# Side-chain recognition between a minibinder and the kinase RsbW

The target is the serine-protein kinase RsbW from Cyanobacteriota.

Target sequence: MVKQEHLVVASRLDVVSQVQHWFQETCQSLDADLYWIKDHIDRLNLALTEGFTNAVRHAHAELPPETSIDIDLALSSQQVEIRIWDYGQPFNPDQLQEPKPGTLLNSGYGWFLLRRLADRVTYQRVTGERNCLSIIKYGR

Starting binder sequence: PEEILKKFGVEVNLKEIRHEDAIKIGEKIAEKYKKDKKKLKKAVKKAKKFASKLSDFSPEAQKARAALIGFVVAAEAQ

In silico complex, binder last:
């Protein structure tokens, strides 16, 4: 069984709690084959928060706050996938370097945190479309 | 941000370390709780709540969040 949800929000940090509440509400009423997800809600909430703030701060840094961020959530017995869509310029997060202490350079540091929180993280430009951040946690 | 880490027994100048160092400091917090699973579980839950509520995006807050996440991941791997 797959439970799918979609949210559209403005590109502003002050809606983070709305995004978090939406995720938590989605996870409150789960069929039995999805119960494994309850053990991972807090960690997935951290991953969702990091991915959303990366979209606002990094991808949309030079775009208006009214720019939409679409978030897809797919819950199954085998995995949870969070997809976060942005209109930013494409970039390869694997090429980011951690800045030296004392610098304020935009490092995209959330990518390193996402890889510690989840099992698979990809960021790809979809052909003729937006960029998609995919965060996957496996059920195993 | 440094005050949050003090709640977990860590005193560090977040301006003088890298994010990777902050993650490693968090991982060391998990070692402090190895012998007491009840305290570890409570501390992990507290760390998750602080990490989710840190809305300040200064480099120091990001490093504090990284330390808290490093702690959570290491503790749950035990």
């Amino acid at each position: 069984m797959v439970k799918q949800e979609h949210l559209v929000v403005a590109s502003r940090l002050d809606v983070v709690s709305q995004v978090q509440h939406w995720f938590q509400e989605t996870c409150q009423s789960l069929d039995a084959d999805l119960y494994w997800i309850k053990d991972h809600i807090d960690r997935l909430n951290l991953a969702l928060t990091e991915g959303f703030t990366n979209a606002v701060r990094h991808a949309h840094a030079e775009l208006p706050p009214e720019t939409s961020i679409d978030i897809d959530l797919a819950l199954s017995s085998q995995q949870v996938e969070i997809r976060i869509w942005d209109y930013g310029q494409p970039f390869n997060p694997d090429q980011l370097q951690e800045p030296k202490p004392g610098t304020l350079l935009n490092s995209g540091y959330g990518w390193f945190l996402l890889r510690r929180l989840a099992d698979r993280v990809t960021y790809q430009r979809v052909t003729g479309e937006r960029n998609c951040l995919s965060i996957i946690k496996y059920g195993r | 941000p440094e005050e949050i880490l003090k709640k977990f027994g860590v005193e560090v100048n977040l301006k003088e370390i890298r994010h990777e160092d902050a993650i490693k400091i968090g991982e060391k917090i998990a070692e402090k709780y190895k012998k007491d699973k009840k305290k570890l579980k409570k501390a992990v839950k507290k760390a998750k709540k602080f990490a989710s509520k840190l809305s300040d995006f200064s480099p120091e807050a990001q490093k504090a969040r990284a330390a808290l996440i490093g702690f959570v991941v290491a503790a749950e791997a035990q």

All structures here are computed, and the binding effects estimated from them have not been tested by experiment.

Trial 1. Ile17→Met alters a binder loop residue that only grazes the target's Pro101. If this mutation were made, binding would probably weaken, so the starting design remains the incumbent. The variant cannot be placed reliably on the target, which leaves the loss unexplained.

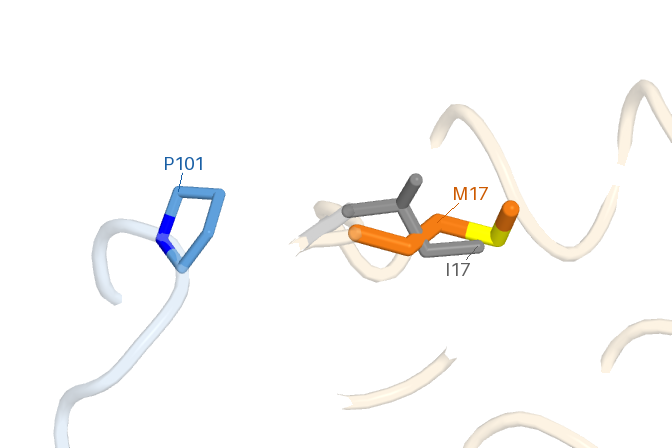
Ile17→Met, overlaid on the incumbent's pose near target Pro101, with the old side chain gray, the new one orange and the target blue. In every panel, a dashed line is a polar contact in that particular model; the text follows the consensus of the predictions, so the two can differ.

Trial 2. Ile69→Met changes a residue in binder helix 4 that rests against the target's Leu113 and Leu117. The variant shows greatly reduced predicted binding and is dropped. Its placement is uncertain, but the leucines may suit a compact, branched side chain better than a long, flexible one.

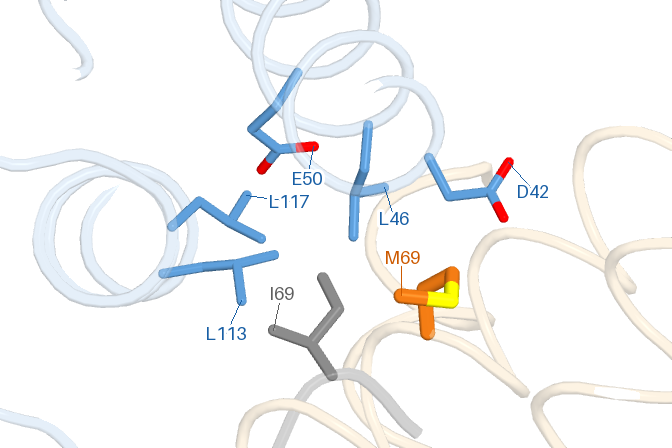
Ile69→Met with target Asp42, Leu46, Glu50, Leu113 and Leu117.

Trial 3. Arg65→Phe replaces a helix 4 residue that forms a salt bridge with the target's Glu50. Following this mutation, the target is expected to be bound far more weakly, and arginine stays. No dependable pose emerges. A phenyl ring would presumably leave the glutamate's charge without a partner.

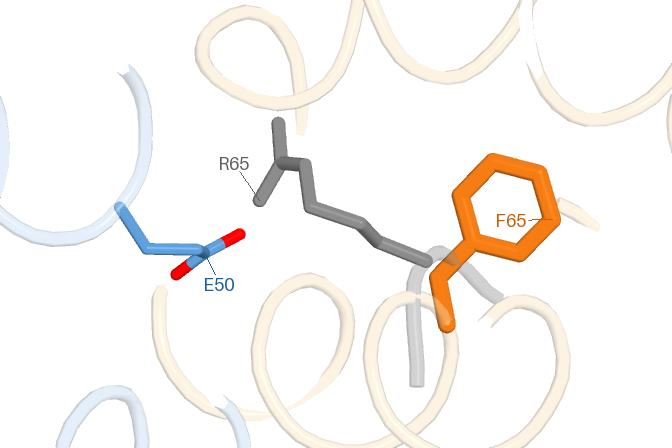
Arg65→Phe, overlaid on the incumbent's pose, with target Glu50.

Trial 4. Ile17→Val and Arg18→Ala shorten neighboring loop residues, of which the first brushes the target's Pro101 and the second lies against it. Predicted binding resembles that of the incumbent, which is retained. Val17 has no lasting contact, Ala18 scarcely reaches the proline, and binder Ile23 leaves target Tyr109. Neither original side chain appears essential.

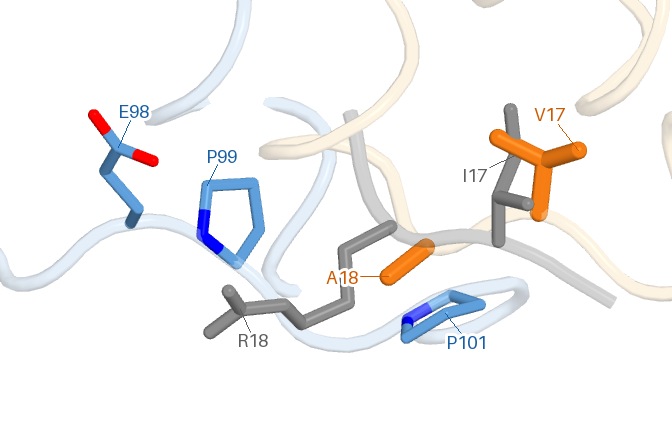
Ile17→Val and Arg18→Ala with target Glu98, Pro99 and Pro101.

Trial 5. His19→Phe changes a helix 2 residue that meets the target's Glu98 and Tyr109 through packing and backbone hydrogen bonds. If this mutation were made, binding would probably improve, and the variant becomes the incumbent. Phe19 gives up the hydrogen bond with Tyr109 but extends its packing to target Phe112 and Leu113, a hydrophobic patch that likely favors a nonpolar ring. Among other adjustments, binder Gln62 settles against target Tyr109, while binder Glu20 and Lys48 gain salt bridges to target Arg116 and Asp42, respectively.

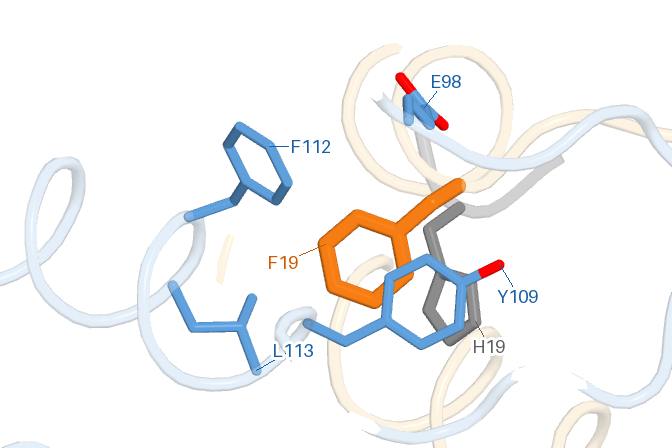
His19→Phe with target Glu98, Tyr109, Phe112 and Leu113.

Trial 6. Phe57→Asp replaces a binder loop residue that covers the target's Leu13, Thr53 and Arg57 and shares a backbone hydrogen bond with its Asn106. The variant shows reduced modeled binding and is set aside. Asp57 forms a salt bridge with target Arg57, which apparently does not repay the loss of the ring's broad packing.

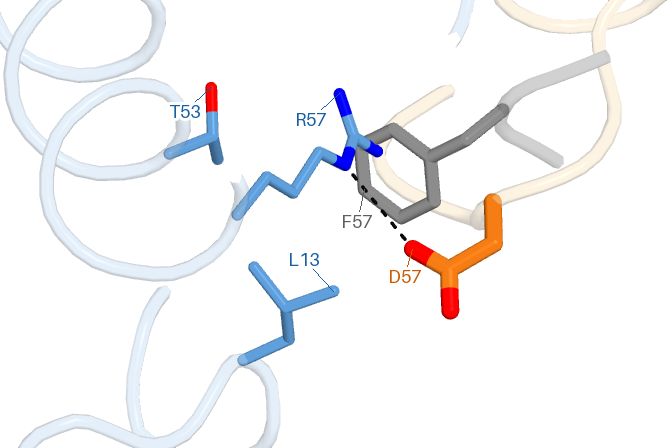
Phe57→Asp with target Leu13, Thr53 and Arg57.

Trial 7. Gln62→Leu alters the helix 4 residue lying against the target's Tyr109. With this mutation, the target is predicted to be held far less well than by the incumbent, so glutamine remains. There is no trustworthy pose to explain why, although hydrophobicity alone seems insufficient beside this tyrosine.

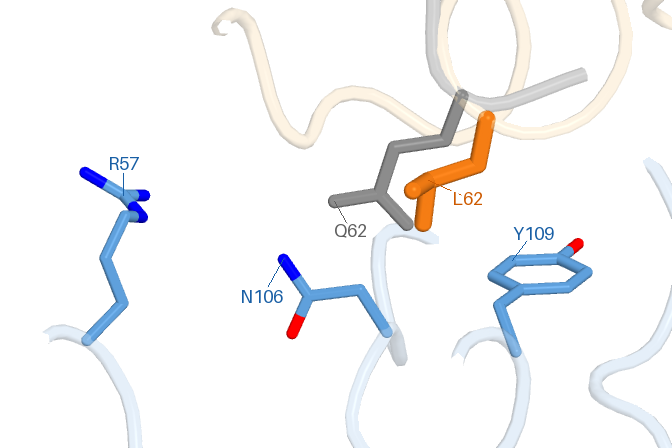
Gln62→Leu with target Arg57, Asn106 and Tyr109.

Trial 8. Glu16→Leu removes the charge from a loop residue in marginal contact with the target's Pro101. Computed binding is about level with that of the incumbent, which stands. Leu16 finds no stable partner, suggesting a peripheral position, and the salt bridge to target Arg116 passes from binder Glu20 to Glu27.

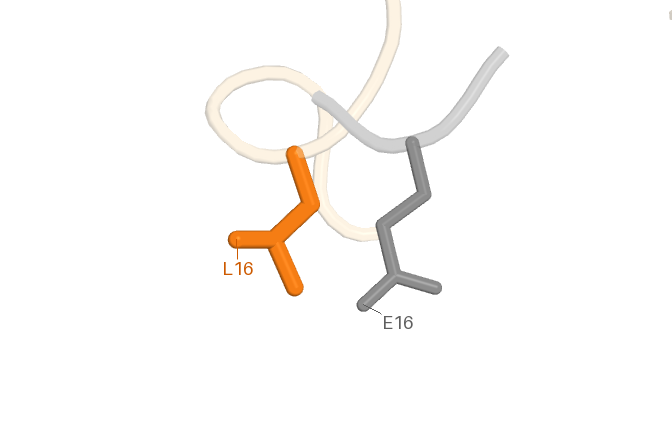
Glu16→Leu, with no target residue near enough to be shown.

Trial 9. Arg18→Thr and Ile23→Phe change a loop residue resting on the target's Pro101 and a helix 2 residue touching its Arg116. If both mutations were made, binding would probably strengthen, and the pair is carried forward. Thr18 keeps the proline contact, while Phe23 spans target Phe112, Leu113 and Arg116, although the salt bridges from binder Glu20 and Lys48 lapse. Fuller coverage of the hydrophobic patch is a plausible cause, but neither mutation is tested alone.

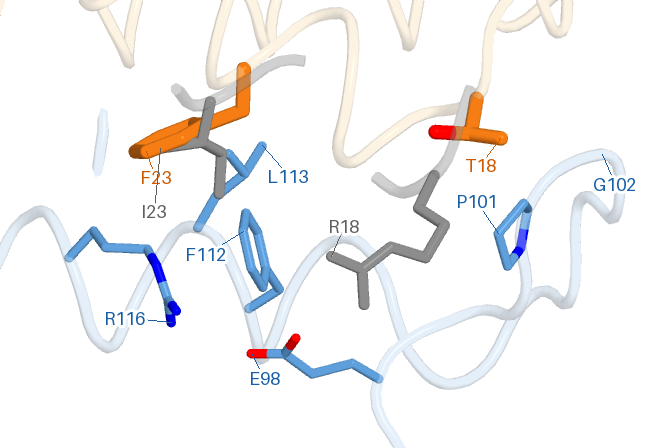
Arg18→Thr and Ile23→Phe with target Pro101, Phe112, Leu113 and Arg116.

Trial 10. Phe19→Tyr adds a hydroxyl to the helix 2 ring seated on the target's Tyr109, Phe112 and Leu113. The variant shows weaker predicted binding, so phenylalanine is kept. Like the original histidine, Tyr19 packs and makes backbone hydrogen bonds with target Glu98 and Tyr109, missing Phe112 and Leu113. A polar group seems to draw the ring away from the hydrophobic patch.

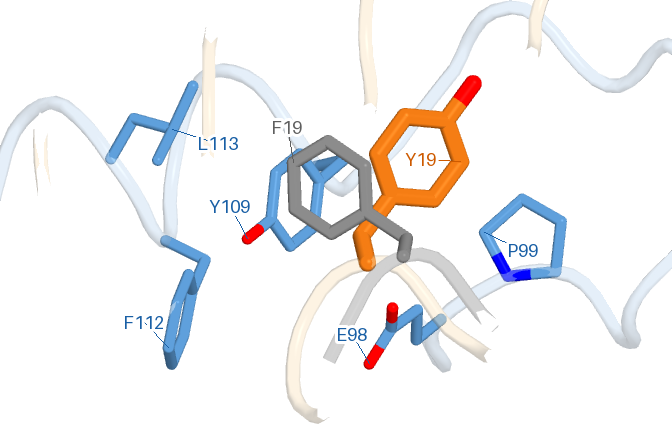
Phe19→Tyr with target Glu98, Pro99, Tyr109, Phe112 and Leu113.

Trial 11. Glu20→His removes a helix 2 charge close to the target's similarly charged Glu98, while Glu76→Asp shortens the helix 4 partner of target Arg43. Following these mutations, the target is expected to be bound less well, and neither is adopted. His20 hydrogen-bonds to target Glu98 and touches Phe112, and Asp76 preserves the salt bridge. These contacts neither explain the decline nor assign it to either mutation.

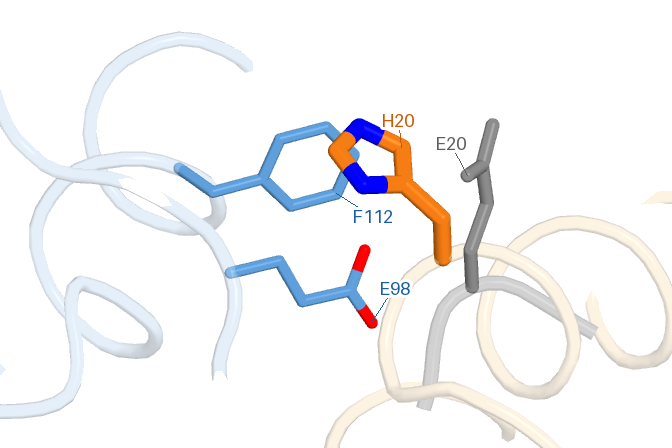
Glu20→His with target Glu98 and Phe112.

Trial 12. Phe57→Glu returns to the loop ring, which still lies across the target's Leu13, Thr53 and Arg57. Predicted binding trails that of the incumbent, which is unchanged. Glu57 pairs with target Arg57, but the other ring contacts vanish and the binder shifts, separating its Phe23 from target Phe112. Here too, a salt bridge seems poor compensation for lost packing.

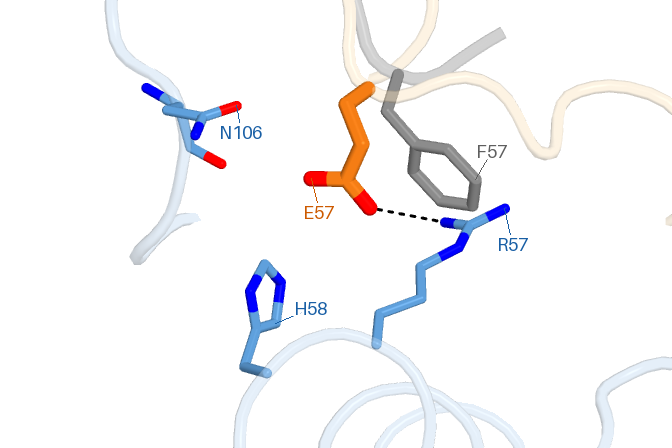
Phe57→Glu, with the earlier binder overlaid on the new pose, beside target Arg57, His58 and Asn106.

Trial 13. Ser55→Ile enlarges a binder loop residue that has no persistent target contact. If this mutation were made, binding would probably improve, and it joins the incumbent. Ile55 reaches target Val16, likely burying nonpolar surface that serine leaves exposed. Binder Ala51 and Arg65 also engage target Leu46, the former by packing and the latter by a hydrogen bond to its backbone.

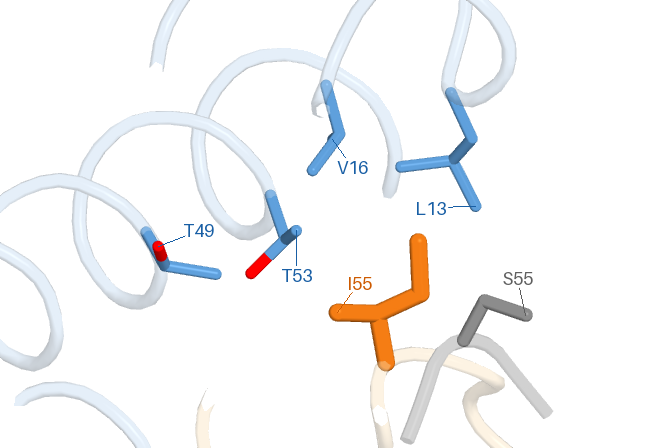
Ser55→Ile with target Leu13, Val16, Thr49 and Thr53.

Trial 14. Ile55→Thr and Ile69→Ala shrink the loop residue on the target's Val16 and the helix 4 residue on its Leu113 and Leu117. The variant shows sharply reduced computed binding, and both isoleucines stay. In a shifted pose, Thr55 contacts target Leu13 and Thr53 and hydrogen-bonds to Arg57, while Ala69 retains only target Leu113. Diminished hydrophobic packing is a likely cause, though the two contributions cannot be separated.

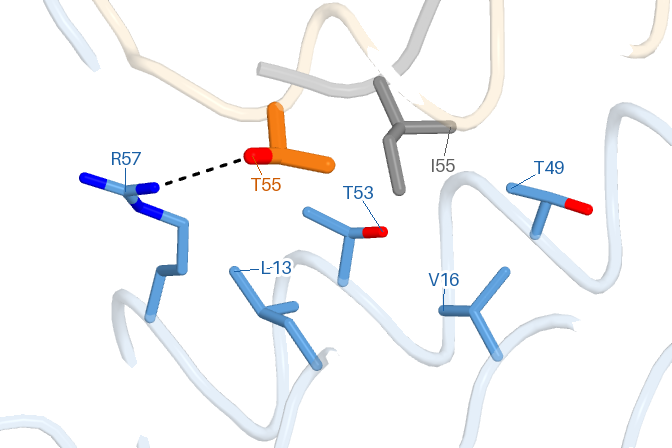
Ile55→Thr with target Leu13, Val16, Thr49, Thr53 and Arg57.

Trial 15. Phe57→Asp is repeated on an incumbent whose ring now touches only the target's Arg57. Following this mutation, the target is predicted to be bound better, and the variant takes over. Asp57 both lies against that arginine and forms a salt bridge with it, while binder Ile55 gains a backbone hydrogen bond with the same residue. The contrast with trials 6 and 12 probably reflects context: with Ile55 present, the ring has little packing left to lose, so charge pairing becomes a net gain.

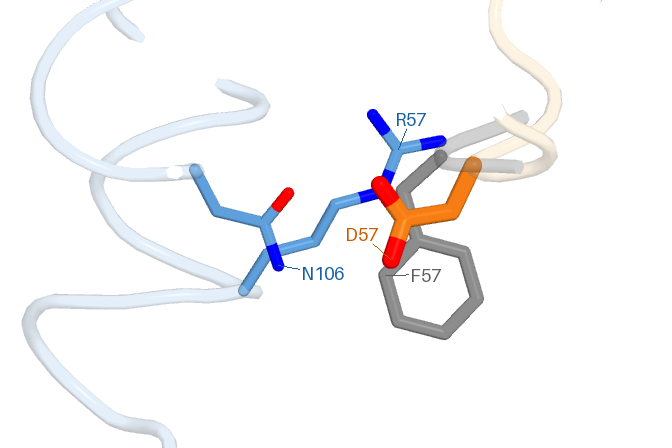
Phe57→Asp with target Arg57 and Asn106.

Trial 16. Ala51→Thr places a branched, polar side chain where binder helix 3 meets the target's Leu46. Modeled binding falls far behind that of the incumbent, and alanine is retained. Thr51 still touches the leucine, but neighboring contacts rearrange, and binder Ser52 loses its backbone hydrogen bond with target Gln20. The site may be too tight for the added bulk.

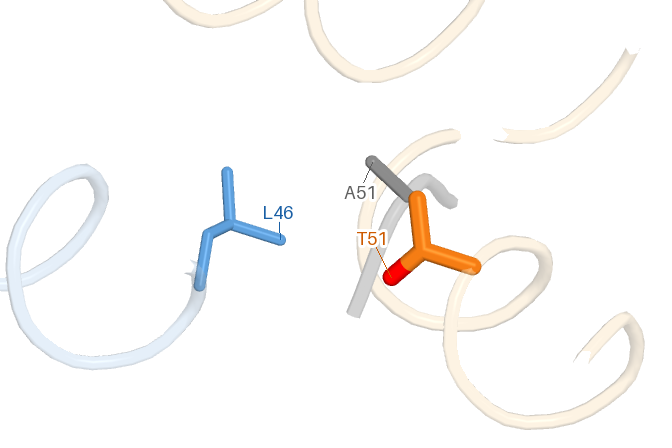
Ala51→Thr with target Leu46.

The best design overall is that of trial 15, which carries Arg18→Thr, His19→Phe, Ile23→Phe, Ser55→Ile and Phe57→Asp. It is predicted to bind far better than the starting design, and its interface is modeled with confidence.

Final binder sequence: PEEILKKFGVEVNLKEITFEDAFKIGEKIAEKYKKDKKKLKKAVKKAKKFASKLIDDSPEAQKARAALIGFVVAAEAQ

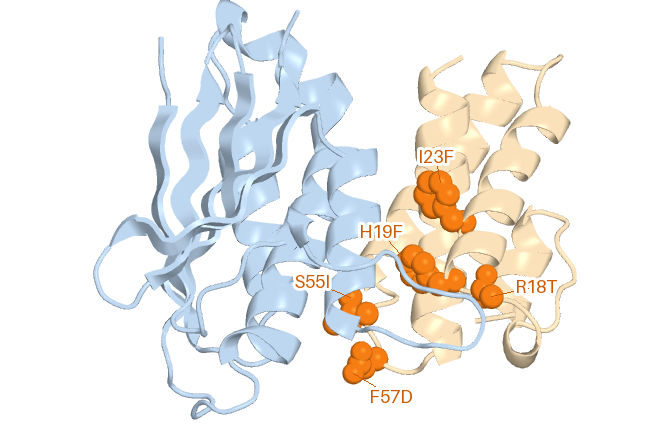
The final complex, with the target pale blue, the binder pale orange and the side chains that differ from the start as orange spheres.

The predictions favor a binder that covers RsbW's exposed hydrophobic residues with closely fitting nonpolar side chains. Binder Phe19 and Phe23, the latter tested only alongside Thr18, share target Phe112 and Leu113. Isoleucine suits binder position 69, against target Leu113 and Leu117, and position 55, against target Val16, while a small alanine at position 51 fits target Leu46. Around this packing, the favored design sets Gln62 on target Tyr109 and pairs Arg65 with target Glu50, Glu76 with target Arg43, and Asp57 with target Arg57.

The predictions disfavor polar rings at binder position 19, threonine at 51, leucine at 62, phenylalanine at 65 and methionine at 69. Loop positions 16 to 18 appear more tolerant, apart from methionine at 17. Trading broad packing for a salt bridge is also disfavored: aspartate at position 57 is preferred only in the design containing Ile55, where the ring it replaces has little left to cover.